The target is a CheW-like domain-containing protein from Paenibacillus: MSDFIIFNVANKSFAVHFSEIDEIQAAVEGTPLPFAEPWHGGVANIRGGLYTIINLRKKFNLFGQAPDSYQKIILLRQAKVALLVDDIENTASIEEADIEPVPDSSEKDIFHQAFRLDNRVIPILHVKLFLASTKTI

The starting binder is a nanobody (VHH) of 116 residues: EVKLVESGGGLVQPGGSLRLSCAASGSSERLFLMGWYRQTPGKQRDLVADILSHGNTNYGDSVKGRFTISRDNTKNTVYLQMNSLKPEDTAVYYCYGADVFLNEYWGQGTQVTVSS

The site combines target strands (Lys12 to Phe14, Ala114 to Arg116, Val121, Pro123), helical Phe60 and loop residues between Glu100 and Phe111, mixing hydrophobic and charged side chains. Numbering is sequential along each chain and follows no antibody scheme. All structures and changes in binding are computed, and none is confirmed by measurement. Each round modifies the best design so far, the incumbent, and is compared with it.

## Round 1: position 101

The CDR3 swap p.Phe101Trp is predicted to be very harmful. Binder Phe101 rests against target Phe60, Ile110 and Phe111, whereas the variant cannot be placed reliably. This hydrophobic patch may lack room for the larger indole ring.

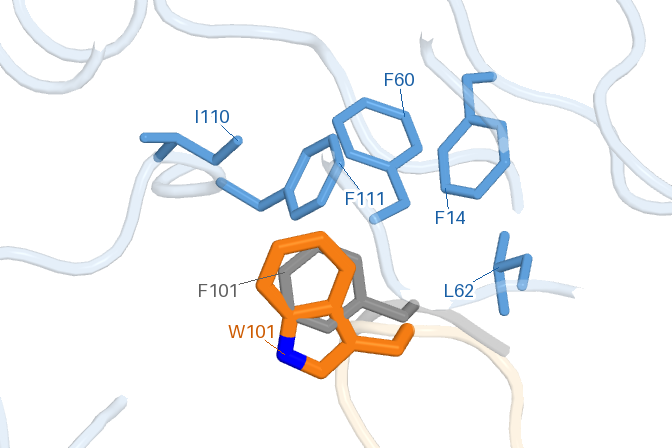
The swap p.Phe101Trp, with the old side chain gray, the new one orange, and target Phe14, Phe60, Leu62, Ile110 and Phe111 blue. Each close-up shows one of several predicted models, with close polar atoms joined by dashes; the description keeps to bonds found in a majority of the models.

## Round 2: position 52

In CDR2, p.Leu52Arg is predicted to be strongly harmful. The leucine touches target Glu100, Arg116 and Val121, and no dependable complex emerges with arginine. Despite the nearby glutamate, a positive charge probably sits poorly beside Arg116 and nonpolar Val121.

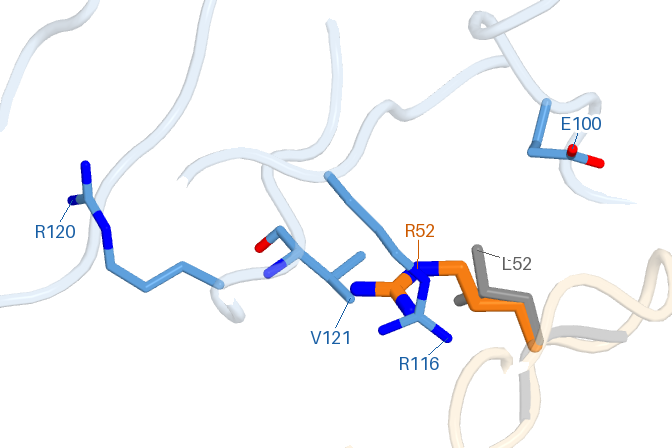
The p.Leu52Arg variant laid onto the earlier pose, beside target Glu100, Arg116, Arg120 and Val121.

## Round 3: position 29

Reversing a CDR1 charge with p.Glu29Lys is predicted to be very harmful. Binder Glu29 lies near target Asp109, so lysine might seem to relieve a repulsion, yet the variant's placement is uncertain. The contacts do not explain this result.

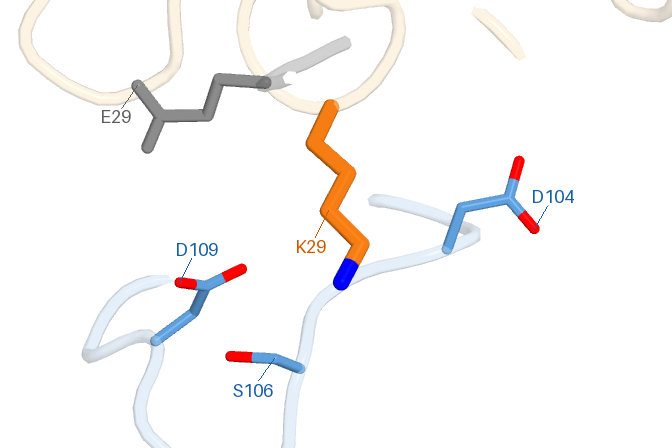
The p.Glu29Lys variant overlaid on the earlier pose, near target Asp104, Ser106 and Asp109.

## Round 4: position 56

The swap p.Asn56Ser is predicted to be helpful and is carried forward. In CDR2, the asparagine presses against target Glu100 and Arg116 and hydrogen-bonds to both. Serine gives up that packing but keeps the bond to Glu100 and a backbone hydrogen bond to Arg116.

Elsewhere, binder Glu29 now meets target Ser106, while binder Val100 and Phe101 reach target Glu107. A smaller polar residue may let the binder settle more comfortably across the site.

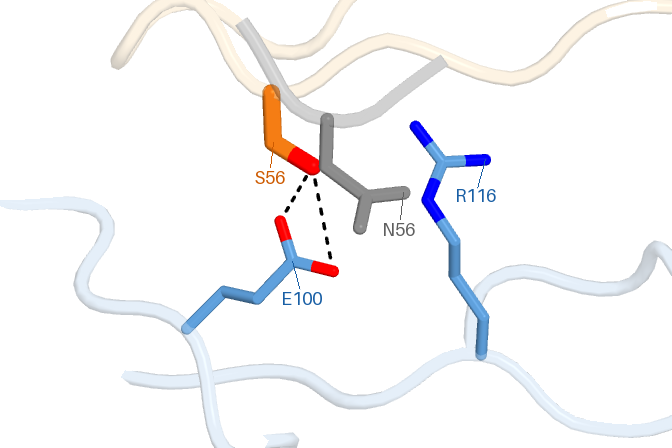
The swap p.Asn56Ser beside target Glu100 and Arg116.

## Round 5: positions 30 and 50

Together, p.Arg30His + p.Asp50Ser are predicted to be severely harmful. The incumbent has salt bridges from binder Arg30 to target Asp104 and from binder Asp50 to target Arg116. With mostly neutral histidine and uncharged serine, no trustworthy arrangement appears. Lost charge pairing is a plausible cause, though the blame cannot be divided between the swaps.

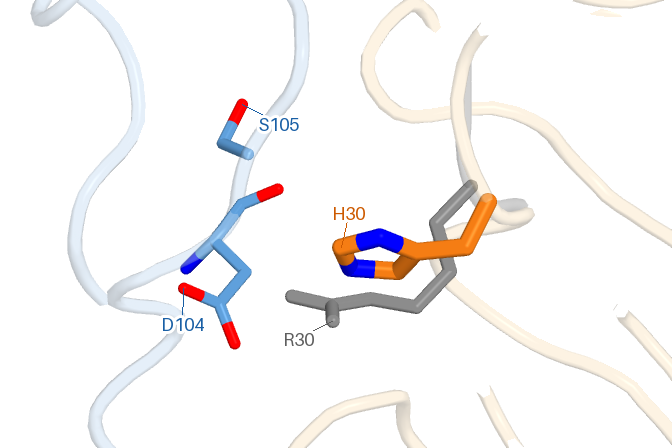
The swap p.Arg30His, with the variant laid onto the earlier pose, near target Asp104 and Ser105.

## Round 6: position 32

Adding a hydroxyl through p.Phe32Tyr is predicted to be very harmful. This CDR1 ring lies among target Val102, Ala114, Val121 and Pro123, and the tyrosine variant finds no convincing fit. These nonpolar side chains offer a hydroxyl no partner and may leave it no space.

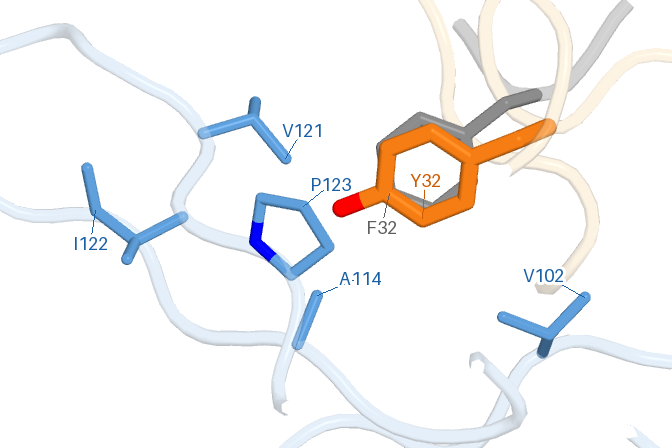
The swap p.Phe32Tyr among target Val102, Ala114, Val121, Ile122 and Pro123.

## Round 7: position 29

The prediction for p.Glu29Phe is that it is strongly harmful. In the incumbent, Glu29 touches and hydrogen-bonds to target Ser106, despite the like charge of target Glu107 nearby. Phenylalanine makes no lasting contact, and binder Leu52 loses touch with target Glu100. Since lysine also fares badly, glutamate may help position CDR1 against this polar loop.

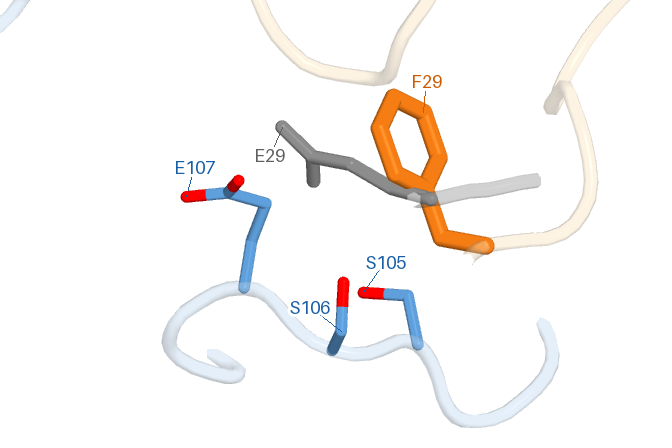
The swap p.Glu29Phe near target Ser105, Ser106 and Glu107.

## Round 8: position 101

With p.Phe101Gly, the predicted effect is very harmful. The phenylalanine contacts target Phe60, Glu107, Ile110 and Phe111, and without it the binding geometry is unresolved. Glycine presumably leaves the patch uncovered and may also loosen CDR3.

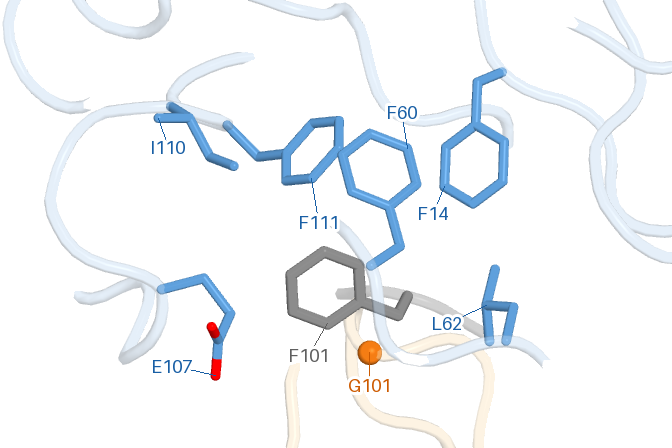
The p.Phe101Gly variant laid onto the earlier pose, with target Phe14, Phe60, Leu62, Glu107, Ile110 and Phe111.

## Round 9: positions 30 and 102

The pair p.Arg30His + p.Leu102His is predicted to be highly harmful. Binder residue 30 trades its salt bridge with target Asp104 for contact with Pro103 and Ser105. Binder residue 102 keeps its packing and backbone hydrogen bond with target Lys12, leaves Pro123, meets Phe14 and bonds to the Ser13 backbone. Binder Ser56 also gains a hydrogen bond to target Arg116.

The added polar contacts apparently fail to repay the loss of a salt bridge and a hydrophobic side chain. Although p.Arg30His features in both failed pairs, it is never tested alone.

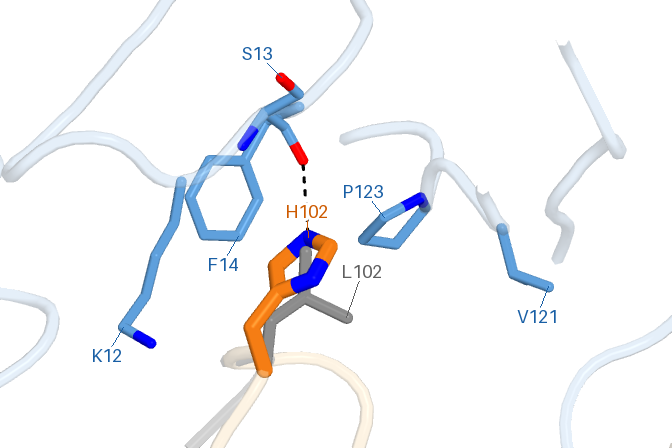
The swap p.Leu102His with target Lys12, Ser13, Phe14, Val121 and Pro123.

## Round 10: position 100

Enlarging a CDR3 residue by p.Val100Phe is predicted to be very harmful. Valine sits against target Glu107 and Phe111, while the variant has no well-defined position on the target. The space beside this loop is probably too tight for a ring.

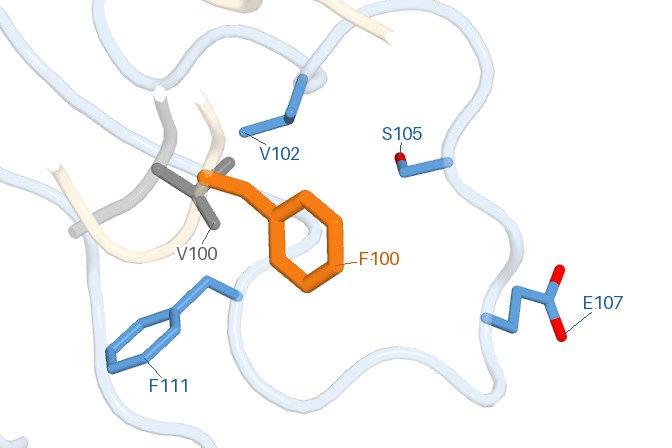
The swap p.Val100Phe near target Val102, Ser105, Glu107 and Phe111.

## Round 11: position 101

The swap p.Phe101Ala is predicted to be severely harmful. A methyl group replaces the ring that spans target Phe60, Glu107, Ile110 and Phe111, and no reliable complex results. Alongside glycine and tryptophan, this suggests that the patch needs substantial but limited hydrophobic bulk.

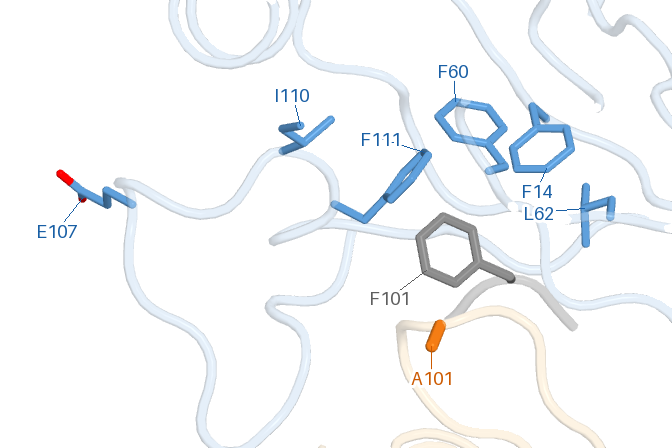
The swap p.Phe101Ala facing target Phe14, Phe60, Leu62, Glu107, Ile110 and Phe111.

## Round 12: positions 32 and 101

The combination p.Phe32Leu + p.Phe101Leu is predicted to be helpful, and both swaps join Ser56 in the incumbent. Binder Leu32 retains target Val102, Ala114 and Val121 but loses Pro123 in this model. Binder Leu101 retains target Phe60, Glu107 and Phe111, exchanging Ile110 for Phe14. In addition, binder Arg30 reaches target Pro103, and binder Ser56 gains a hydrogen bond to target Arg116.

Leucine remains hydrophobic and may fit more easily than a rigid ring, but this round cannot say at which position that matters.

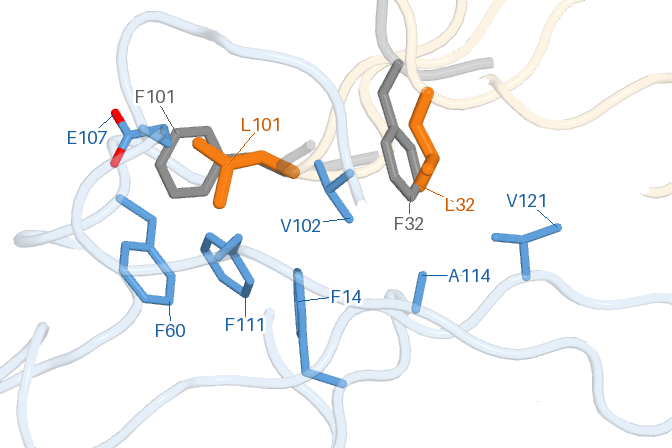
The swaps p.Phe32Leu + p.Phe101Leu with target Phe14, Phe60, Val102, Glu107, Phe111, Ala114 and Val121.

## Round 13: position 101

The reversal p.Leu101Phe is predicted to be harmless, ranking about level with the incumbent, which keeps Leu101. The restored ring touches target Phe60 and Phe111 but not Phe14 or Glu107, and binder Leu102 takes over the Phe14 contact. Because either residue serves here, the previous gain probably comes mainly from p.Phe32Leu.

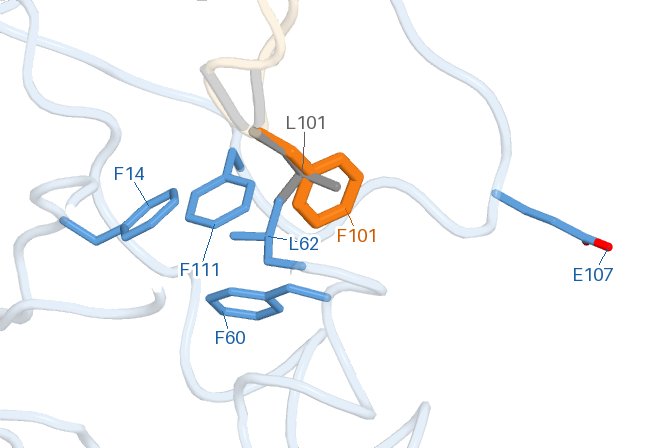
The swap p.Leu101Phe beside target Phe14, Phe60, Leu62, Glu107 and Phe111.

## Round 14: position 52

Predicted to be helpful, p.Leu52Phe enters the incumbent. The ring keeps contact with target Glu100 and Val121, leaves Arg116 and adds Ala114 and Phe115. Binder Arg30 also comes to rest against target Asp104. A broad nonpolar face likely covers the strand better, which suggests that arginine's difficulty here lies in charge more than size.

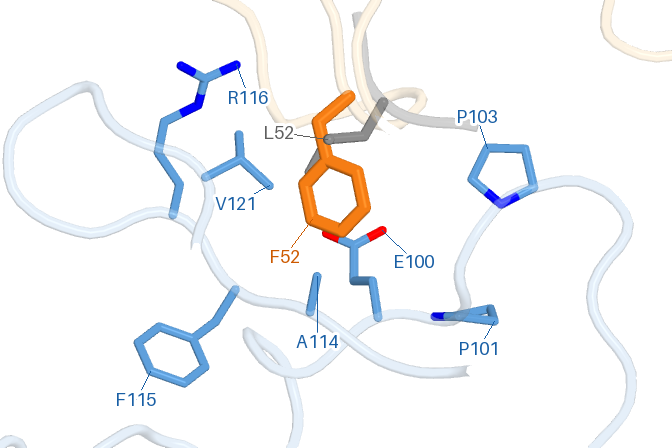
The swap p.Leu52Phe with target Glu100, Pro101, Pro103, Ala114, Phe115, Arg116 and Val121.

## Round 15: positions 53 and 58

In CDR2, p.Ser53Tyr + p.Asn58Tyr is predicted to be very harmful, so the incumbent stands. Binder residue 53 exchanges a hydrogen bond to target Glu100 for contact with Pro103, while binder residue 58 still touches target Asn119. Binder Phe52 shifts from target Phe115 to Arg116, and binder Arg30 loses its packing against target Asp104. The added bulk may displace neighboring contacts, although neither tyrosine can be singled out.

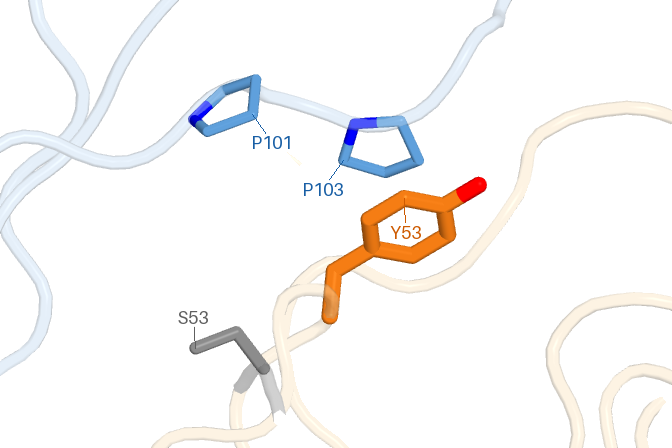
The swap p.Ser53Tyr, with the old binder laid onto the new pose, near target Pro101 and Pro103.

## What the predictions favor

The best design of the series carries p.Phe32Leu + p.Leu52Phe + p.Asn56Ser + p.Phe101Leu: EVKLVESGGGLVQPGGSLRLSCAASGSSERLLLMGWYRQTPGKQRDLVADIFSHGSTNYGDSVKGRFTISRDNTKNTVYLQMNSLKPEDTAVYYCYGADVLLNEYWGQGTQVTVSS

It ranks far above the start in predicted binding, and its interface is modelled with confidence.

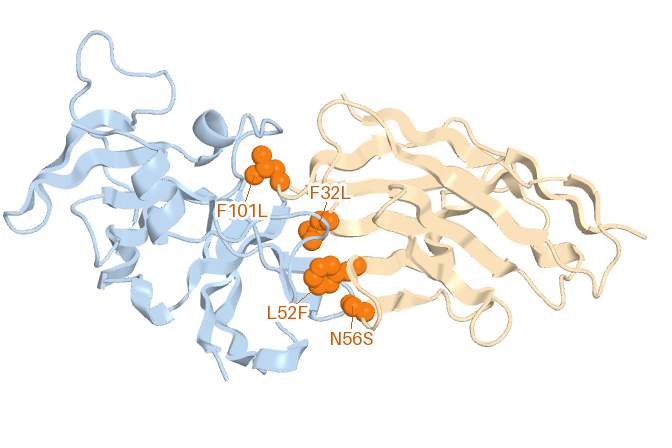
The whole final complex, with the target pale blue, the binder pale orange and the side chains that differ from the start as orange spheres.

The predictions favor closely fitted hydrophobic side chains on two patches. On one, binder Leu32 and Phe52, supported by Leu33, cover target Val102, Ala114, Phe115 and Val121. On the other, leucine or phenylalanine at binder position 101 meets target Phe60 and Phe111. It is flanked by compact Val100 and by Leu102, which lies against target Lys12 and Pro123.

Around these patches, the favored binder has small hydrogen-bonding residues, Ser53 for target Glu100 and Ser56 for target Arg116. It also keeps complementary charges: Asp50 pairs with target Arg116, and Arg30 faces the target's acidic loop, touching Asp104 and bridging to Asp109 in the final model. Binder Glu29 is preferred to lysine or phenylalanine, although its role is unclear.

The predictions argue against tryptophan or tiny residues at binder position 101, phenylalanine at 100, tyrosine at 32 and arginine at 52. On the evidence of paired swaps only, they also disfavor histidine at 30 combined with serine at 50 or histidine at 102, and tyrosines at both 53 and 58.